Side-chain replacements in a nanobody against an archaeal HypC chaperone

The target is an archaeal hydrogenase formation chaperone of the HypC/HybG/HupF family: MCLAYPGKVVELKNKGAVALVDYGNQQREASNVLMHAKPGQWVLVQQKVIVQTLSKKEALESLDAWSEAAKEETKES

The binder starts as this nanobody (VHH): QVQLVESGGGLVQAGGSLRLSCAASGFTSPINVMAWYRQAPGKEREWVAAILVVGGLTKYADSVKGRFTISRDNAKNTVYLQMNSLKPEDTAVYYCYVYSDREYWGQGTQVTVSA

A model of the two together, with the target as the first chain:
Amino acid sequence: MCLAYPGKVVELKNKGAVALVDYGNQQREASNVLMHAKPGQWVLVQQKVIVQTLSKKEALESLDAWSEAAKEETKES
Amino acid sequence: QVQLVESGGGLVQAGGSLRLSCAASGFTSPINVMAWYRQAPGKEREWVAAILVVGGLTKYADSVKGRFTISRDNAKNTVYLQMNSLKPEDTAVYYCYVYSDREYWGQGTQVTVSA
Repeated sequence: MCLAYPGKVVELKNKGAVALVDYGNQQREASNVLMHAKPGQWVLVQQKVIVQTLSKKEALESLDAWSEAAKEETKES
Repeated sequence: QVQLVESGGGLVQAGGSLRLSCAASGFTSPINVMAWYRQAPGKEREWVAAILVVGGLTKYADSVKGRFTISRDNAKNTVYLQMNSLKPEDTAVYYCYVYSDREYWGQGTQVTVSA
């Protein structure tokens, strides 16, 4: 299954239409008009659009999966 | 240059229908999501509906579910809002929203629903 890297919403802009999403090493804007995520929520972003919200448990499981993939080294993303 | 051109607004009696269009042109980055917002006099702008370009997932505000349908034409980069069973409470300026490299907003089209 192809998984997007989870990020955490840290700020909402333009009355919630745009979210600033933190990935740990960088922050990027994404459209929030589909899911209406709130600050503190974990999300998946595809093509600059928030397409799913995650529970903390789901986010941690996803981060663990990405960590395991990074140990396999050099896979073309 | 980027343009969003809204059309289809007007005056209609309660129970009637209107179809709004928003034609997007001049984009050099892919359009990823399109949406409609509205703002009634004296109220805050509110989200109405959105459509994800890839896959076509749609979402609606509770107040319009079952009455409004968002759709798009891939060939024309145009999003539509079919509004059926209109109520006076739907009276507002309707704004087109597009997200590609960043957010873009249309100038709005007036919809007025008379009792």

The site combines a hydrophobic patch (target Val33, Leu34, Val49 and Val51) with polar neighbors, including Asn14, Ser31, Gln47 and Lys48. All three binder CDRs and some framework residues meet it. Numbering runs sequentially along each chain, without an antibody scheme.

Structures and binding changes alike are computed predictions, not measurements. Each variant is compared with the parent, the best design up to that point.

1. What does L52M do in CDR2? Result: The variant is expected to be a weaker binder. The parent's Leu52 rests against target Leu34, Val49 and Val51, whereas the variant cannot be placed reliably. Methionine is also hydrophobic, but its flexible, unbranched chain may fit this patch less snugly.

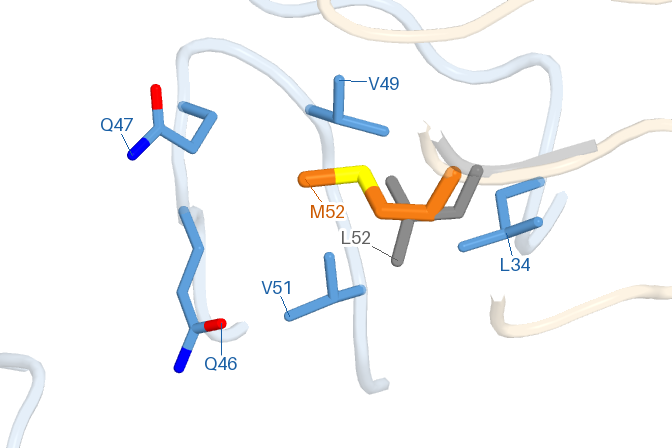
L52M beside target Leu34, Val49 and Val51, with the old side chain gray, the new one orange and target residues blue. Only one of the repeated predictions is pictured each time, with dashes for its possible hydrogen bonds; the discussion ignores those that don't recur across predictions.

2. How do N32Y and V33A in CDR1 combine with E103D in CDR3? Result: Predicted affinity is lower. In the parent, Asn32 hydrogen-bonds to the target's Gln47 backbone, Val33 touches target Val33 and Val49, and Glu103 hydrogen-bonds to target Asn14. The variant's binding mode is uncertain, and no single replacement can be blamed.

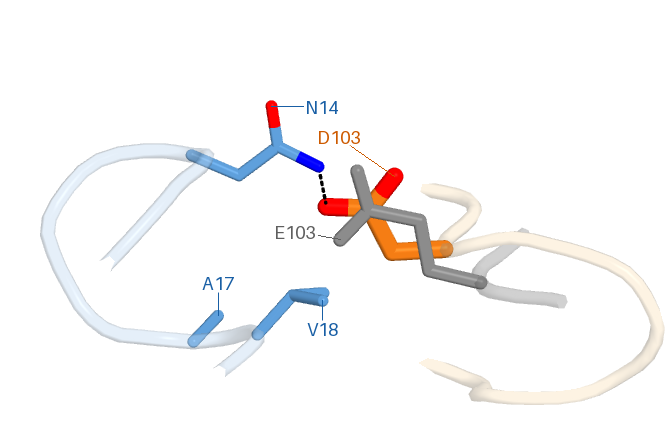
E103D with target Asn14, Ala17 and Val18.

3. What about P30S, V33A and E103H? Result: A large predicted loss follows, with no dependable structure. Binder Pro30 has no steady target contact but may stiffen CDR1. The other replacements trim a hydrophobic contact and change the partner of target Asn14, so several causes are possible.

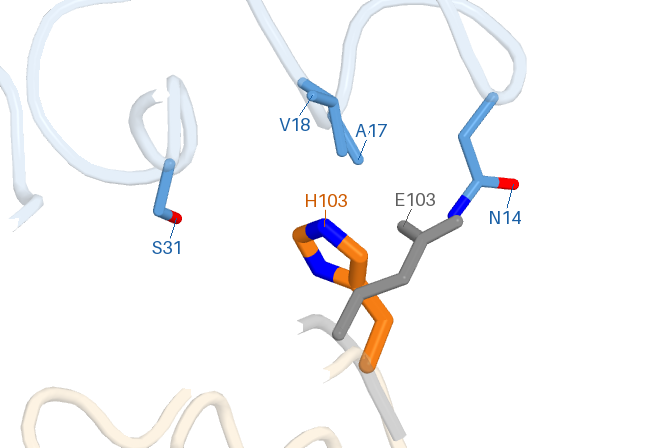
E103H with target Asn14, Ala17, Val18 and Ser31.

4. How does CDR3 respond to Y99F, S100L and D101L? Result: Predicted affinity is far lower. The parent's Tyr99 lies against target Ala30, Ser31 and Lys48, while Ser100 and Asp101 only graze that lysine. Removing a hydroxyl and putting leucines at two polar positions may disturb the loop, though the complex is too uncertain to tell.

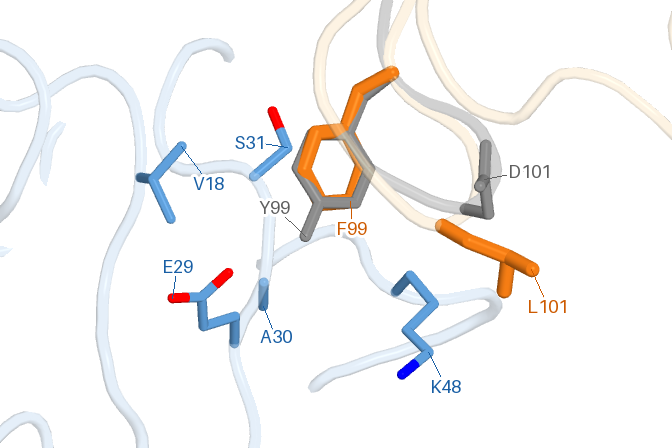
Y99F and D101L near target Ala30, Ser31 and Lys48.

5. What happens with the larger side chains of N32W, V33L and Y99W? Result: Predicted affinity is about the same. Binder Leu33 additionally reaches target Leu34, and Trp99 gains target Val18 and a hydrogen bond to the Lys48 backbone. Binder positions 32, 45 and 47 lose their hydrogen bonds, however, so gains and losses may cancel.

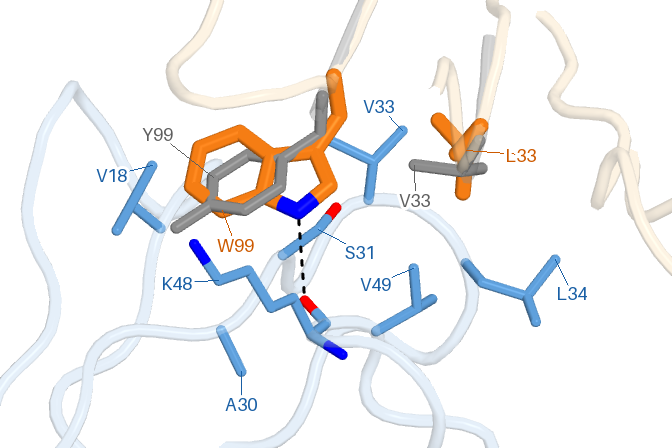
Y99W and V33L near target Val18, Ser31, Leu34 and Lys48.

6. What does E103T do alone? Result: The outcome is a predicted loss, without a trustworthy model of the complex. Binder Glu103 hydrogen-bonds to target Asn14 and leans on Val18. Short, neutral threonine may be a poor stand-in for that carboxylate.

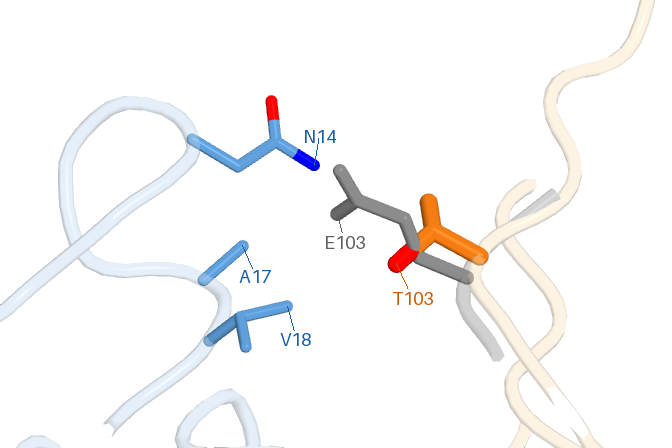
E103T with target Asn14, Ala17 and Val18.

7. How do Y97R, Y99F and S100G fare in CDR3? Result: The variant is expected to be a much weaker binder. The parent's Tyr97 hydrogen-bonds to target Ser31 and the Ala17 backbone, and touches target Val33. Arginine brings charge to that spot and glycine may loosen the loop, but no clear binding mode emerges to separate the causes.

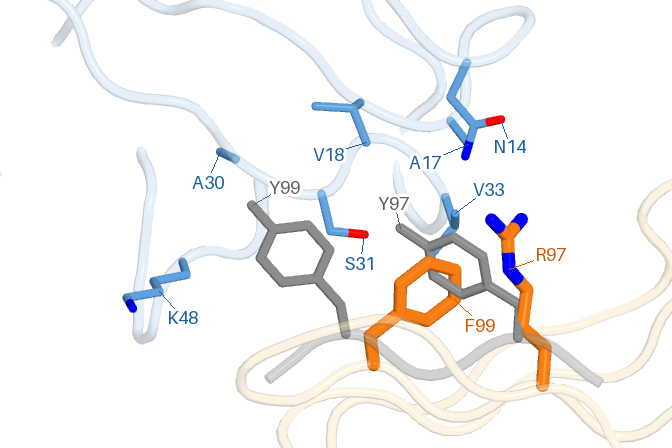
Y99F and Y97R near target Ala17, Ser31, Val33 and Lys48.

8. What follows from L52K in CDR2? Result: Predicted affinity is lower, and the binder's placement is uncertain. Lysine puts a charge where leucine meets target Leu34, Val49 and Val51, which is plausibly costly when nothing around it changes.

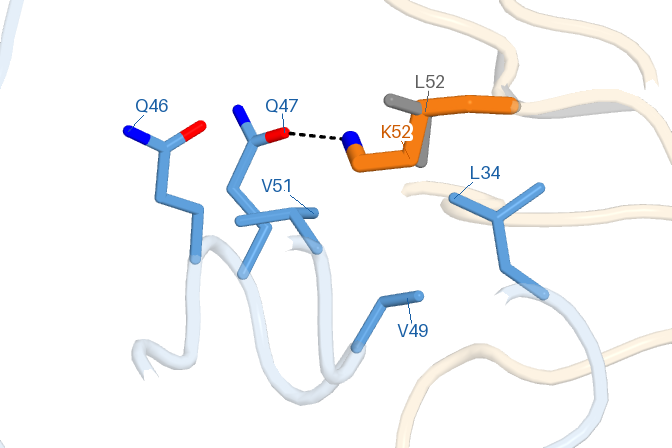
L52K with target Leu34, Gln47, Val49 and Val51.

9. How does Y99V affect CDR3? Result: It brings a large predicted loss. Valine probably cannot cover target Ala30, Ser31 and Lys48 as tyrosine does, and its branching may alter the loop. Without a reliable structure, size alone cannot be assumed to explain this.

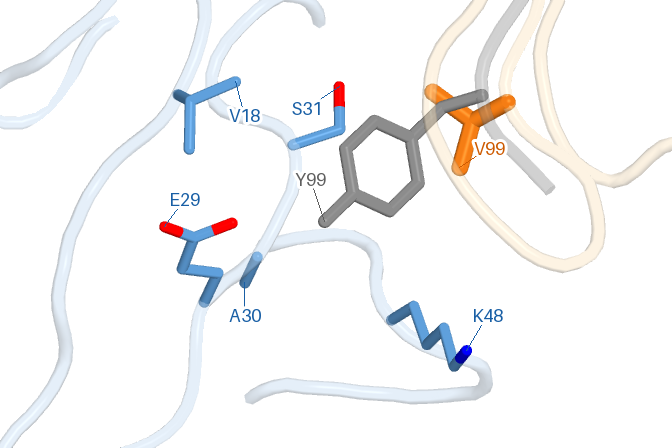
Y99V with target Ala30, Ser31 and Lys48.

10. What if L52K comes with V33A and L57I? Result: Predicted affinity is essentially unchanged. Binder Lys52 lies along the hydrophobic patch and hydrogen-bonds to target Gln47. Ala33 only brushes the target, and Ile57 keeps leucine's contact with target Leu34. The companion replacements may let lysine use its hydrocarbon stem while its charged tip finds a polar partner.

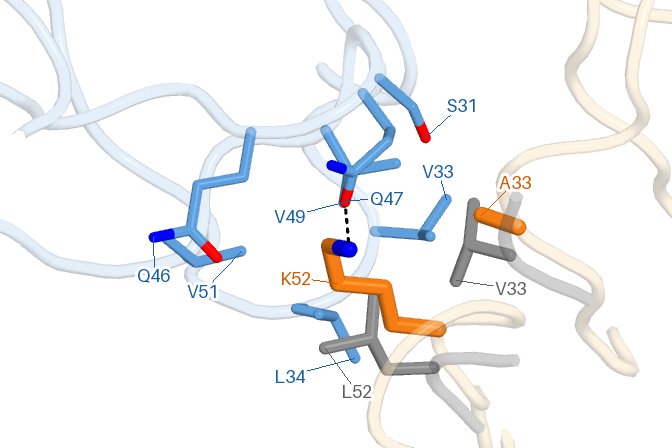
L52K and V33A near target Val33, Leu34, Gln47 and Val49.

11. What does V33H do in CDR1? Result: Predicted affinity is far lower, and no convincing complex forms in the model. Binder Val33 faces target Val33 and Val49, a nonpolar setting that probably suits a polar imidazole ring poorly.

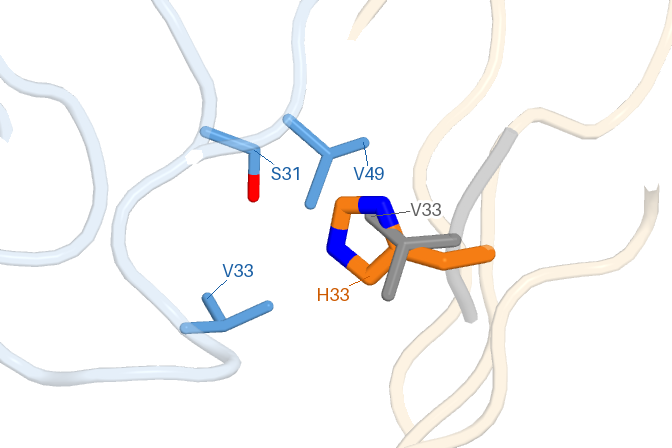
V33H with target Ser31, Val33 and Val49.

12. And Y99P in CDR3? Result: The variant is expected to be a stronger binder and becomes the parent. Of tyrosine's target partners, Pro99 keeps only Ser31. Binder Lys59 gains target Met35, while Arg45 and Tyr97 lose hydrogen bonds to target Asn14 and Ala17, respectively. These contacts do not explain the gain; proline may help by restraining the loop, which valine cannot do in the same way.

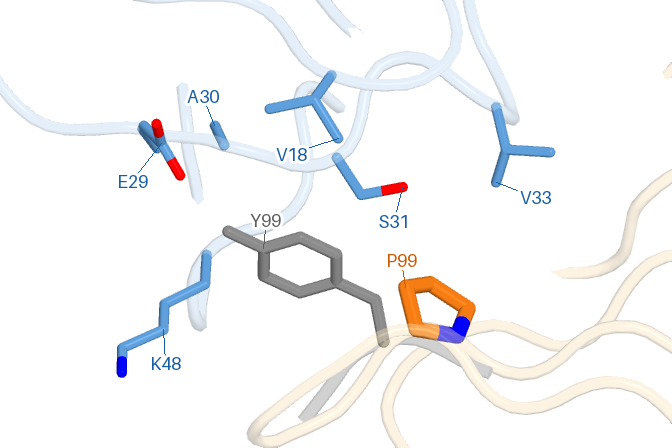
Y99P with target Ala30, Ser31 and Lys48.

13. How does this parent take Y97M in CDR3? Result: A large predicted loss ensues. Methionine keeps tyrosine's contact with target Val33, but binder Glu103 loses its hydrogen bond to target Asn14. The effect may be indirect, through a shift in CDR3.

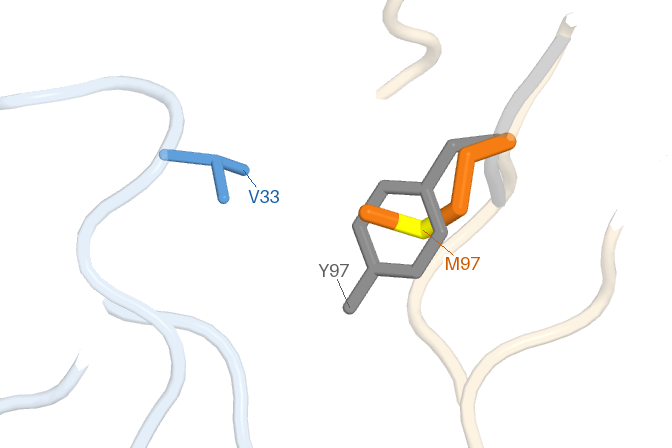
Y97M with target Val33, the old binder laid onto the new pose.

14. What do T58K in CDR2 and P99Y and E103D in CDR3 do together? Result: Predicted affinity is much lower. Binder Tyr99 regains target Lys48, Asp103 keeps the hydrogen bond to target Asn14, and position 58 makes no steady contact before or after. Binder Lys59 leaves target Met35, but the contacts hardly account for so large a drop.

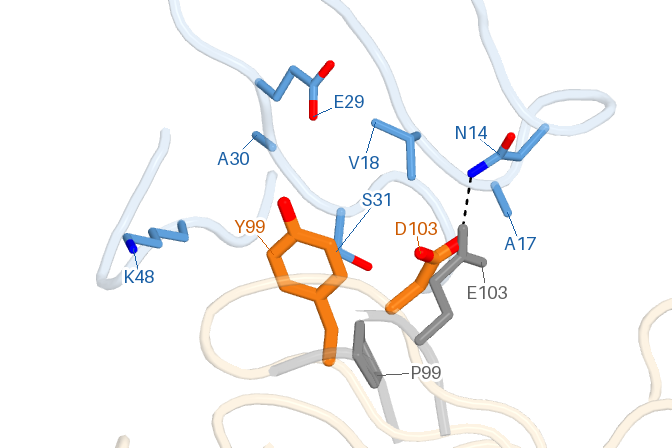
P99Y and E103D near target Asn14, Val18, Ser31 and Lys48.

15. What comes of N32Y, L52D and E103D? Result: The variant is expected to be a far weaker binder, with no well-defined placement. Asn32's bond to target Gln47 is at risk, and Asp52 faces the hydrophobic patch without lysine's long stem. Burying that charge is a plausible cause, though it is not isolated here.

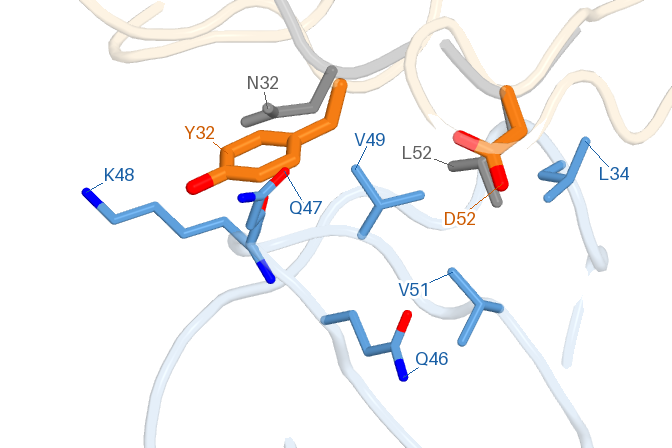
N32Y and L52D near target Leu34, Gln47 and Val49, the variant laid onto the earlier design's pose.

16. How do M34A in CDR1, V54L in CDR2 and P99Y fare? Result: A predicted gain makes this the parent. Binder Tyr99 again covers target Ala30, Ser31 and Lys48, Tyr97 regains its bond to the target's Ala17 backbone, and Ala35 returns to target Val33. Only Ala34 and Leu54 now distinguish the binder from the start. Neither touches the target steadily, so one or both presumably help indirectly.

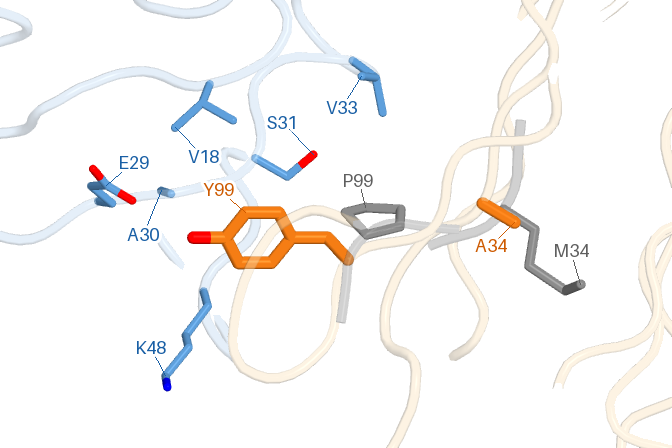
P99Y and M34A, shown with target Ala30, Ser31, Val33 and Lys48.

17. What do N32Y, L57I and E103D do here? Result: Predicted affinity is lower. Binder Tyr32 touches target Gln47 and Lys48 but lacks asparagine's backbone hydrogen bond. Asp103 holds target Asn14 but leaves Val18, and Ile57, like leucine, only skims target Leu34. Binder Tyr97 also loses its hydrogen bonds and Leu52 its contact with target Leu34, suggesting a broadly loosened fit.

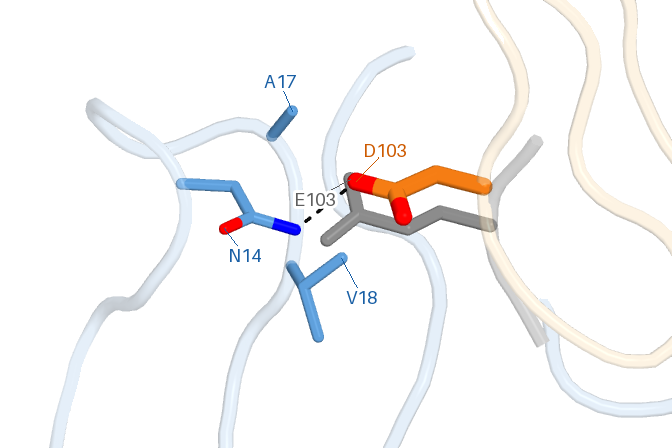
E103D with target Asn14, Ala17 and Val18.

18. What about N32D, V33T and E103S? Result: The predicted loss is large, and the complex is poorly defined. Aspartate lacks the amide that can donate a hydrogen bond to the target's Gln47 backbone. Threonine adds a hydroxyl beside the target's valines, and serine removes the carboxylate facing target Asn14. Any of these could contribute.

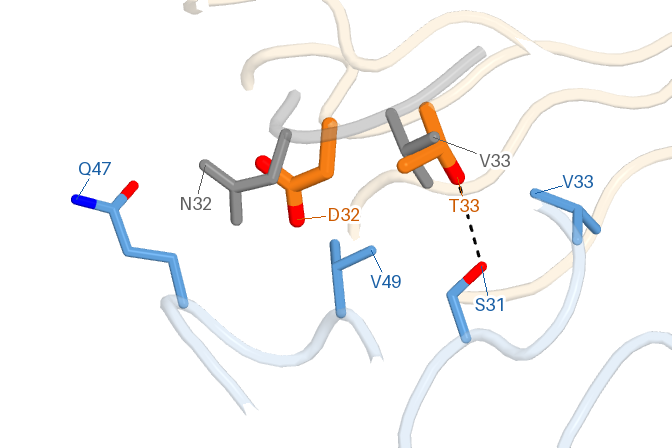
V33T and N32D near target Val33, Gln47 and Val49.

19. What happens with T58K, Y97S and E103D? Result: The variant is expected to be a stronger binder and is kept. Binder Ser97 gives up tyrosine's contacts, and Lys58 makes no steady ones. Asp103 retains target Asn14 and Val18, while framework Trp105 newly rests on target Asn14. Removing the bulky ring may let this edge settle closer. T58K and E103D also appear in the predicted loss of variant 14, so context seems to matter and no replacement earns sole credit.

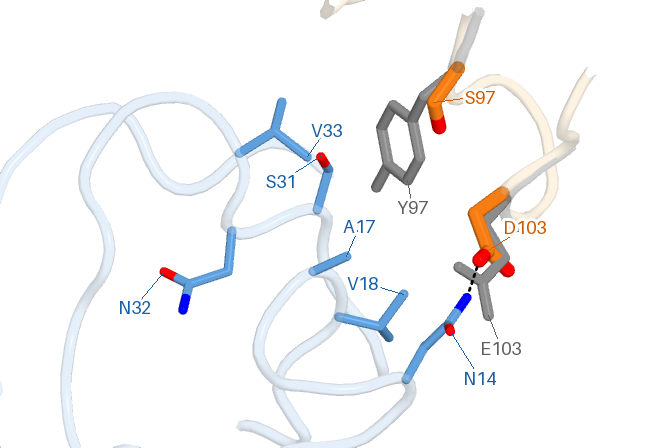
E103D and Y97S near target Asn14, Ala17, Val18 and Ser31.

Variant 19 is the best overall, with a confidently modelled interface and far higher predicted affinity than the start. It carries M34A, V54L, T58K, Y97S and E103D: QVQLVESGGGLVQAGGSLRLSCAASGFTSPINVAAWYRQAPGKEREWVAAILVLGGLKKYADSVKGRFTISRDNAKNTVYLQMNSLKPEDTAVYYCSVYSDRDYWGQGTQVTVSA

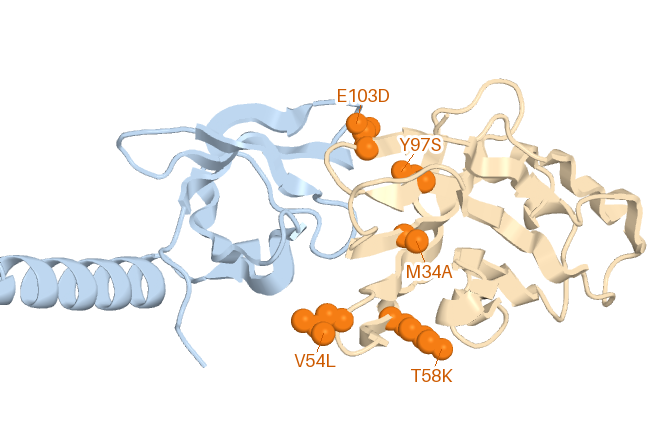
The final complex, with the target pale blue, the binder pale orange and side chains that differ from the start as orange spheres.

What does this target want from a binder? The predictions favor nonpolar cover for its Val33, Leu34, Val49 and Val51, supplied by binder Val33, Ala35, Tyr37, Ala50, Leu52 and Leu57. Around that core, they favor hydrogen bonds from binder Asn32 to the target's Gln47 backbone, from Trp47 to its Val33 backbone, and from Arg45 and an acidic residue at 103 to its Asn14, with binder Trp105 alongside.

At binder position 99, tyrosine covers target Ala30, Ser31 and Lys48, and proline is a workable alternative. Position 97 can be small, at least alongside the other final replacements. The predictions disfavor polar side chains at binder position 33, valine at 99, methionine at 97 when proline occupies 99, and replacing Leu52 with methionine or a charged residue on its own.